Client: The target is an SCP2 domain-containing protein from Patulibacter, possibly just one domain of it. The site is a mostly helical surface, and the binder is a three-helix miniprotein of 84 residues.

Target: MPEPFRSPEELREVIDRLLAAMLRDELLIPRFAHYRVSHELRVTDTDQVLQARSLPPGSAVSGEWHWPETREQRWPVAVRFAMSADVMNRYLHGREPLVLAVARRRIRVSGDVKAALGIIPLRERTTELYEQLVATDYPHLAL

Starting binder: SSSSSEERERAEDLEEELNTQALYFIREDDGDGGSGLSDFIADSIVSLLEEVEEAEDESEEEIDEAIFRTVSRISRHVREVASQ

Here is the predicted structure of the unmutated complex.
Amino acid sequence: MPEPFRSPEELREVIDRLLAAMLRDELLIPRFAHYRVSHELRVTDTDQVLQARSLPPGSAVSGEWHWPETREQRWPVAVRFAMSADVMNRYLHGREPLVLAVARRRIRVSGDVKAALGIIPLRERTTELYEQLVATDYPHLAL
Amino acid sequence: SSSSSEERERAEDLEEELNTQALYFIREDDGDGGSGLSDFIADSIVSLLEEVEEAEDESEEEIDEAIFRTVSRISRHVREVASQ
Repeated sequence: MPEPFRSPEELREVIDRLLAAMLRDELLIPRFAHYRVSHELRVTDTDQVLQARSLPPGSAVSGEWHWPETREQRWPVAVRFAMSADVMNRYLHGREPLVLAVARRRIRVSGDVKAALGIIPLRERTTELYEQLVATDYPHLAL
Repeated sequence: SSSSSEERERAEDLEEELNTQALYFIREDDGDGGSGLSDFIADSIVSLLEEVEEAEDESEEEIDEAIFRTVSRISRHVREVASQ
């Protein structure tokens, strides 16, 4: 049970909706192009794996994501993160600063650590979108 | 006790300062960074994370000290650049 999410399916649904909103957001679109996102996130409670990456400049959409179920489905990524569902929820609310969470071992990072810092510019707007989504449709995820 | 409460408050202050310095990383990155400030901040953060990763048995106090050293290094650099 990936608390505070009610199920692995809800976790995926929430993240899918968040990512869709981020990819349409006029503040985040140029940041995807600039920071060249290429990362993987494993939810340690459920072993769900999310992979997200920026698409080349001039693409119809700025990025894409998927939930591979096998290693053969996985893309190459620059950076891998691992965290619990609870830590993920706190991170999305802006209550787990990335650098401090990694230093205190609540988020594990591997691969190109310097590239991992590239998600920091995305955080403020991502949190705004997440909190709007949660307040509207998932009040049990609020902090 | 009050001594323990003061140490916790100091640790929270250091965490907030490190988060603030990480935010300066994104605000000072105007491409190739003419001053080199964002590269210095990024490299300092990477060094901290590598230090913590290599130390399997570090206590919370040892981690707090590493954060403090990193924050102090970044803050000193920012002040030096700002005074030029």

Consultant: Every structure and outcome here is a computed view of the interface, with no laboratory measurement behind it. The site mixes hydrophobic residues, such as V99, L100, A103 and L117, with basic R104, R105 and K114. Residues numbered 97 and above are the target's, and lower ones are the binder's unless I say otherwise. Each step is compared with the baseline, the best design so far.

Client: What does N19E/E56P do? N19, in helix 1, rests against P97, and loop residue E56 grazes R105.

Consultant: The pair is predicted to be advantageous and becomes the baseline. E19 forms a salt bridge with R123, while P56 still grazes R105. The charge pairing or a stiffer loop could be responsible.

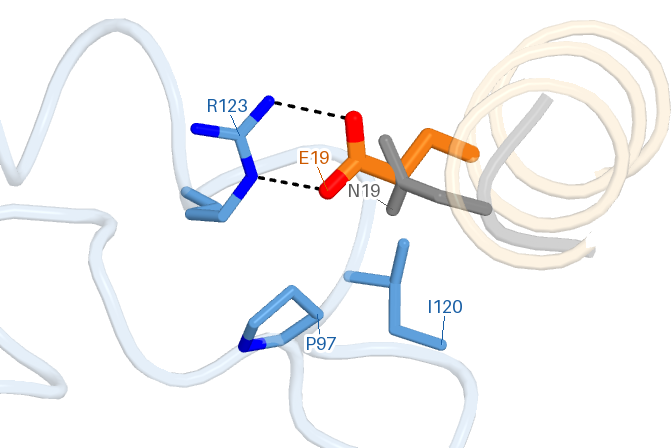
N19E near target P97, I120 and R123, with the old binder laid onto the new pose (old side chain gray, new orange, target blue). The close-ups each come from a single predicted structure, whose polar contacts are dashed; the text follows the consensus of the predictions, so the two can differ.

Client: Take V52T/H77E. In helix 2, V52 meets A103 and its backbone hydrogen-bonds to R105. H77, in helix 3, has no lasting target partner.

Consultant: Predicted binding is reduced, so the baseline stays. T52 keeps both interactions and E77 remains off the interface, leaving the decline unexplained by contacts.

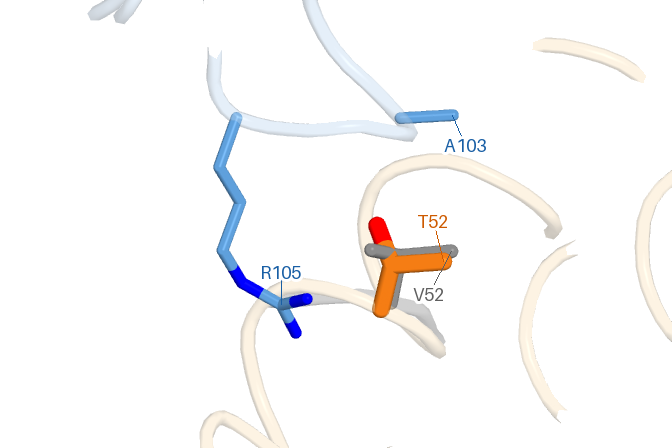
V52T with target A103 and R105.

Client: And A42S/V52M? A42, in helix 2, lies against K114, and V52 against A103.

Consultant: The predicted effect is negative. Both new residues keep the old partners, including the backbone bond to R105. Added polarity at 42 or length at 52 may fit less well, but neither is isolated.

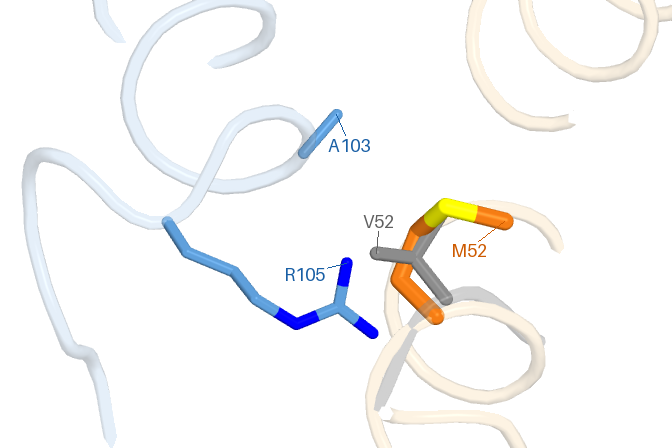
V52M beside target A103 and R105.

Client: In helix 2, D43 makes a salt bridge with K114, and I45 touches V99 and L117. How does D43N/I45M fare?

Consultant: It is predicted to be severely damaging. N43 offers K114 only a neutral hydrogen bond. M45 keeps its partners, while L49 shifts from A103 toward V99 and V113. The lost charge pair is a plausible cause, though flexible methionine may also disturb the packing.

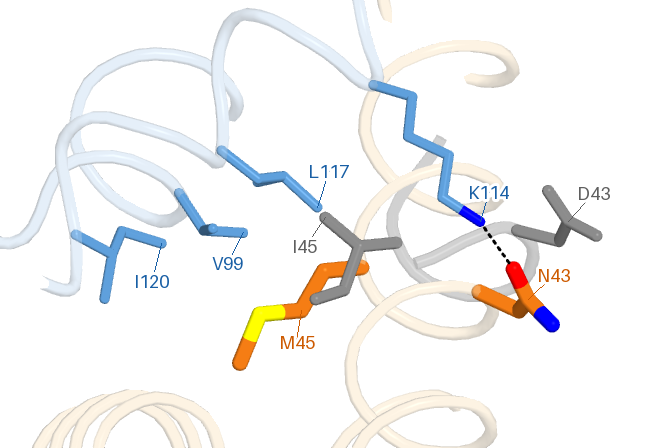
D43N/I45M with target V99, K114, L117 and I120.

Client: What about L49G/A55N? L49, in helix 2, contacts V102 and A103, and the loop backbone at A55 bonds to R105.

Consultant: This step is far inferior by the score, and the binder has no reliable placement. Glycine removes a hydrophobic side chain and tends to loosen helices, which probably matters, although A55N may contribute.

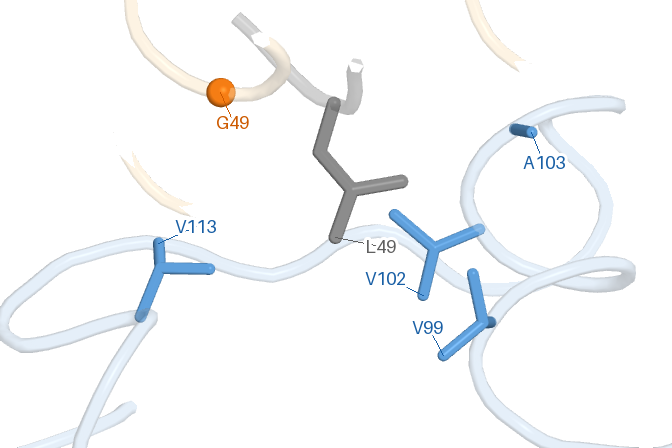
L49G laid onto the earlier design's pose, with target V99, V102, A103 and V113.

Client: Consider L14S/E58L. L14, in helix 1, leans on L100, and loop residue E58 brushes R105.

Consultant: Predicted binding is improved, and both mutations join the baseline. S14 leaves the interface and L58 only brushes R105. Elsewhere L49 gains V113 and I63 gains R104, while the E19 salt bridge disappears. The benefit may come from a reseating of the binder.

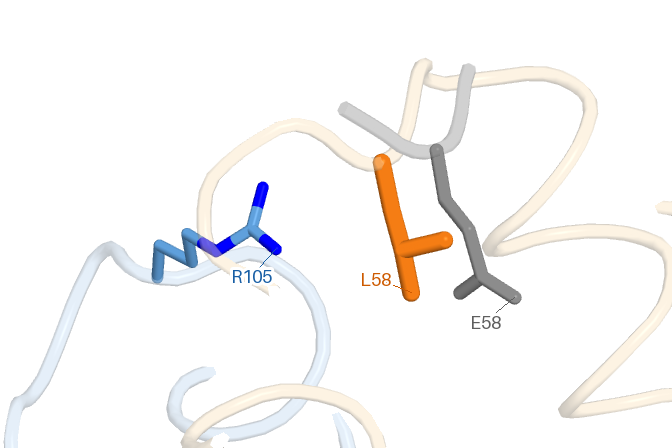
E58L next to target R105.

Client: What happens with E15Y/I67V? E15, in helix 1, touches L100 and pairs with R104. I67, in helix 3, skims L100, A103 and R104.

Consultant: The pair is predicted to weaken binding greatly. Y15 reaches V99 and L100, and V67 meets L100, but the salt bridge is gone and the binder's R8 approaches R104. L18 also loses V99, and L49 loses V113. Replacing attraction with repulsion at R104 is a likely cost.

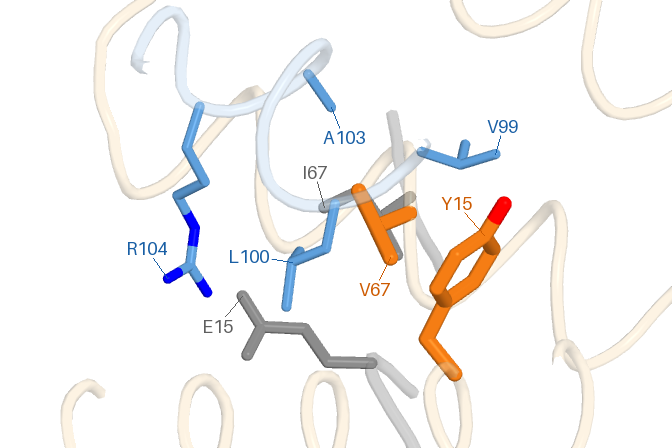
E15Y/I67V with target V99, L100, A103 and R104.

Client: And V52E/I67D? V52 now lies against both A103 and R105, with I67 at the edge of that patch.

Consultant: The predicted effect is strongly negative, and the binding arrangement becomes uncertain. Despite the nearby arginines, these positions face nonpolar A103, where burying carboxylates would presumably be expensive.

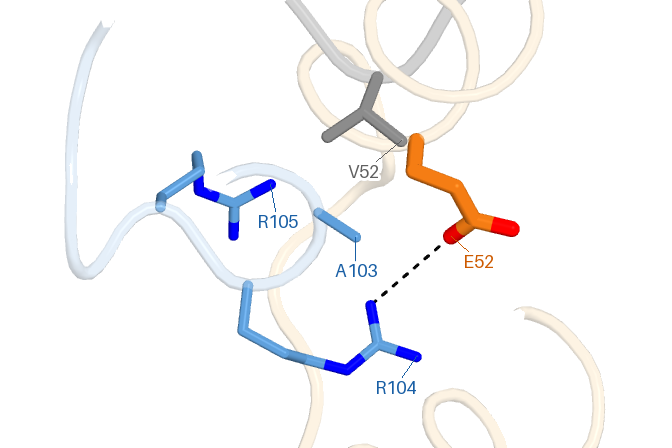
V52E near target A103, R104 and R105.

Client: L18, in helix 1, contacts V99, and E60, in helix 3, forms a salt bridge with R104. What of L18H/E60Y?

Consultant: Predicted binding is sharply reduced, with no dependable model of the complex. The step gives up both a hydrophobic side chain and a charge partner, and either loss could account for it.

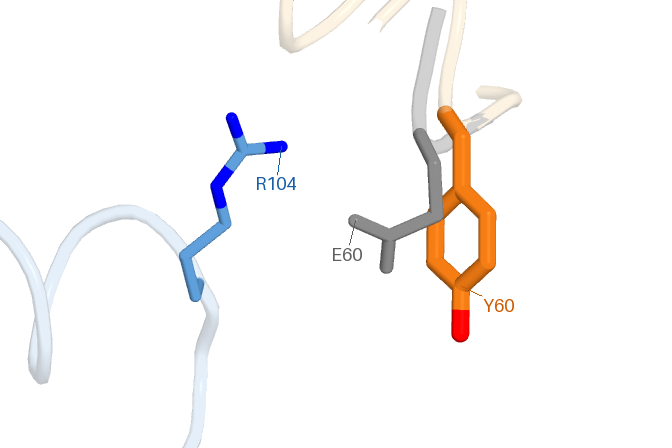
E60Y laid onto the earlier design's pose, with target R104.

Client: How about V52T/D57E/R76A? V52 sits against A103 and R105, loop residue D57 grazes R105, and R76, in helix 3, is off the interface.

Consultant: It is inferior by the score. T52 retains A103 and the backbone bond but loses its packing against R105. Neither E57 nor A76 engages the target. These small changes do not identify a cause.

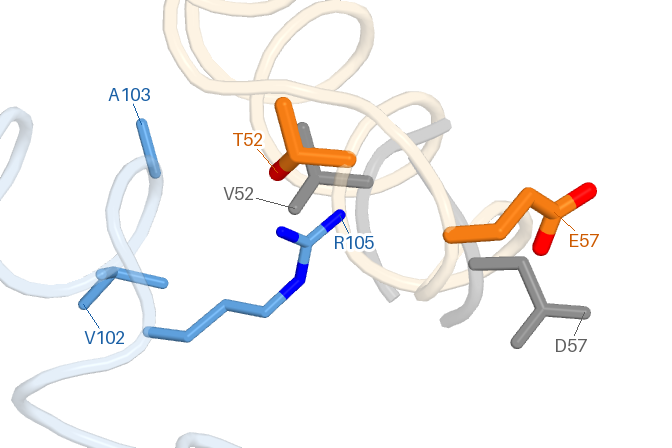
V52T/D57E with target V102, A103 and R105.

Client: Suppose V52T comes in L23A/I26V/V52T instead. In helix 1, L23 skims I120 and R123, while I26 contacts L117 and I120.

Consultant: Predicted binding is essentially unchanged, and the baseline stays. A23 withdraws, V26 meets I120 and P121, and T52 again loses packing against R105. E19 gains L100, L49 gains V99, and D30 hydrogen-bonds to the target's Y35. Threonine at 52 is therefore either harmless here or offset by those gains.

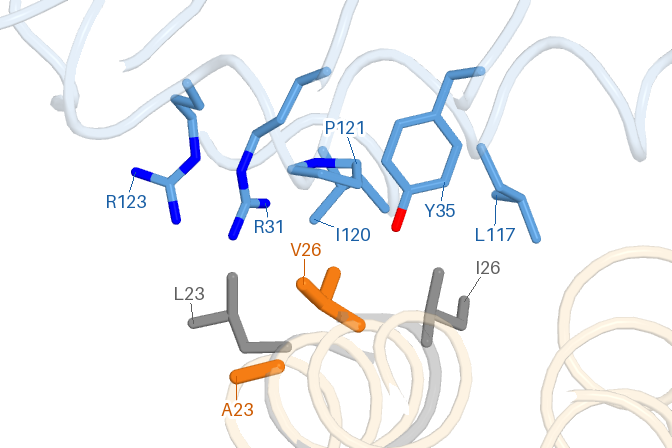
L23A/I26V with target R31, Y35, L117, I120, P121 and R123.

Client: In helix 3, E60 pairs with R104 and I63 lies against the same arginine. What does E60P/I63L give?

Consultant: It is predicted to be highly damaging. P60 only grazes R104, and L63 makes faint contact with A103, R104 and R105. Both replacements of E60 remove its charge and accompany large declines, suggesting that the salt bridge matters, though neither comes alone.

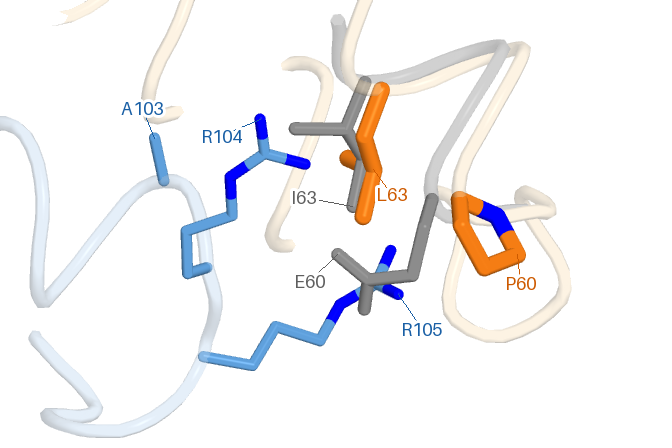
E60P/I63L with target A103, R104 and R105.

Client: And E19M/P56V? E19 currently rests on P97, and P56 brushes R105.

Consultant: That step is predicted to weaken binding. M19 meets V99 and L100, and V56 leaves the target. E16 gains L100 and L23 gains V99 and I120, but E15 loses L100, L18 loses V99 and L49 loses V113. Helix 1 seems to shift, trading established packing for less useful contacts.

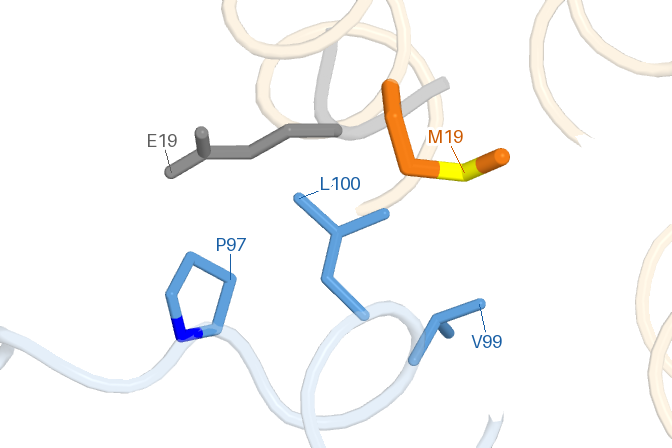
E19M with target P97, V99 and L100.

Client: What about L49F/L58P? L49 touches V102, A103 and V113, while L58 skims R105.

Consultant: The pair is predicted to be tolerated, without displacing the baseline. F49 spans V99, V102, V113 and L117, and P58 settles against R105. L48 and I67 pick up A103, and E19 gains L100. Together with the glycine result, this suggests that 49 needs hydrophobic bulk but accepts different shapes.

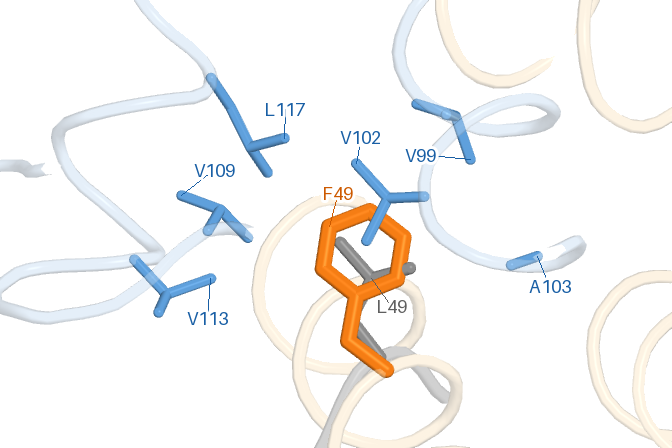
L49F among target V99, V102, A103, V109, V113 and L117.

Client: P56 and D57 each make only glancing contact with R105. How does P56W/D57W do?

Consultant: The predicted effect is about neutral, so it is not kept. W56 bonds to R105 through its backbone, and W57 merely brushes it. The large rings apparently find little surface to cover.

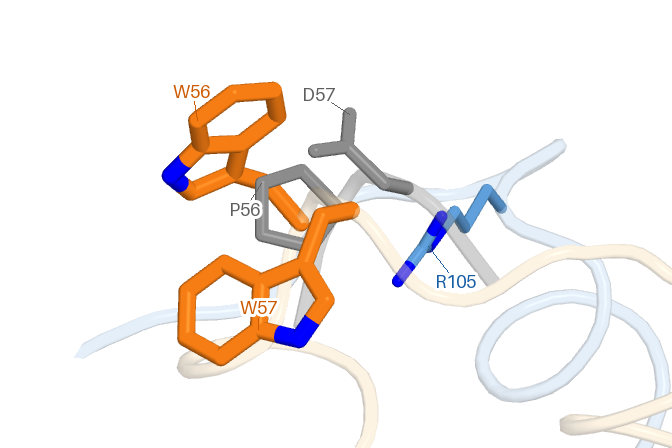
P56W/D57W beside target R105.

Client: Consider E15D/I26V/E53A. E15 engages L100 and R104, I26 contacts L117 and I120, and E53, in helix 2, grazes R108.

Consultant: This is superior by the score and becomes the baseline. D15 keeps both partners, V26 keeps I120, and A53 sits clear of the target. L18 and E19 gain L100 and A22 gains V99, although the salt bridge from D39 to K114 and the backbone bonds from V52 and A55 to R105 are lost. The shorter acid may draw helix 1 closer, but the three mutations share the credit.

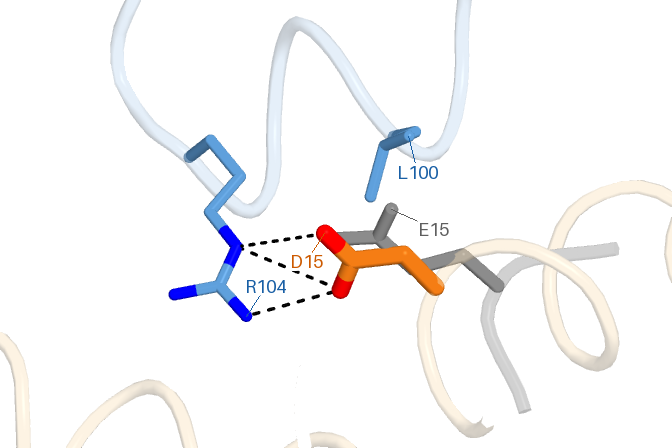
E15D with target L100 and R104.

Client: And D15E/L23A/D39N? D15 meets L100 and R104, while L23 and helix 2's D39 now lack lasting target contacts.

Consultant: Predicted binding is reduced, and the baseline holds. E15 keeps the same partners, A23 stays clear, and N39 grazes K114. A55 regains its bond to R105, but A22 loses V99, E50 loses V113 and I63 loses R105. That fits a preference for aspartate at 15, although the accompanying mutations could also be responsible.

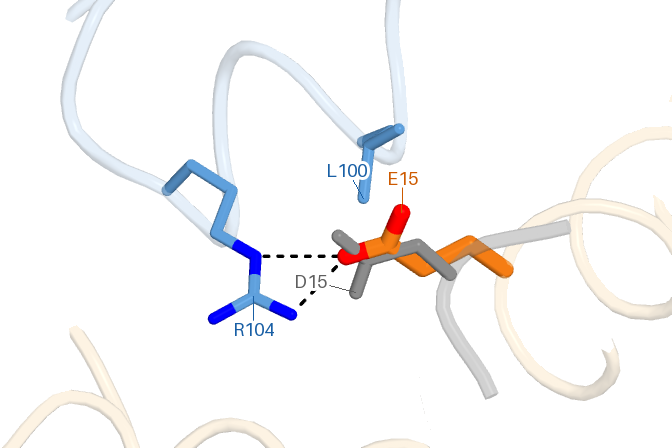
D15E with target L100 and R104.

Client: Which design is best overall?

Consultant: The one carrying L14S/E15D/N19E/I26V/E53A/E56P/E58L. Its predicted binding is greatly improved over the start, and its interface is modelled with confidence.

Final binder: SSSSSEERERAEDSDEELETQALYFVREDDGDGGSGLSDFIADSIVSLLEEVAEAPDLSEEEIDEAIFRTVSRISRHVREVASQ

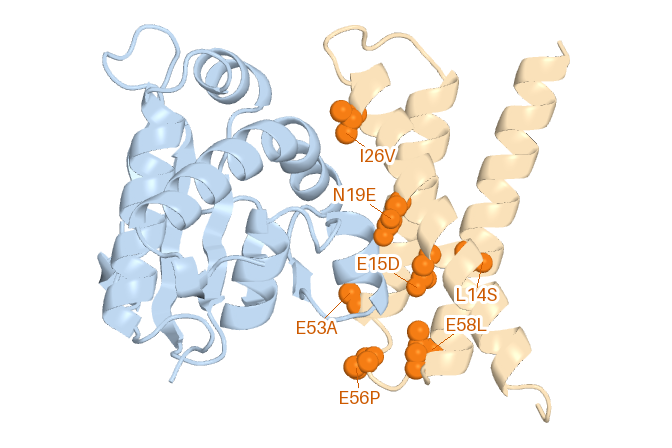
The whole final complex, with the target pale blue, the binder pale orange and side chains that differ from the start as orange spheres.

Client: What does this target want from a binder?

Consultant: The predictions favor a hydrophobic center bordered by acids. L18 covers V99 and L100, I45 meets V99 and L117, and a bulky nonpolar residue at 49, leucine or phenylalanine, covers V102 and V113. A22, F25, V26 and V46 extend that surface, while V52, I63 and I67 lie along A103, R104 and R105.

Around it, the favored arrangement has D15, E60 and D64 pairing with R104, E60 also with R105, and D43 with K114. The loop at 56 to 58 binds R105 through its backbone and accepts varied side chains.

Because mutations come in groups, the warnings are inferences. The predictions disfavor removing the acids at 15, 43 or 60, putting glycine at 49, placing polar or charged groups at 18 or 67 or an acid at 52, and bringing positive charge near R104.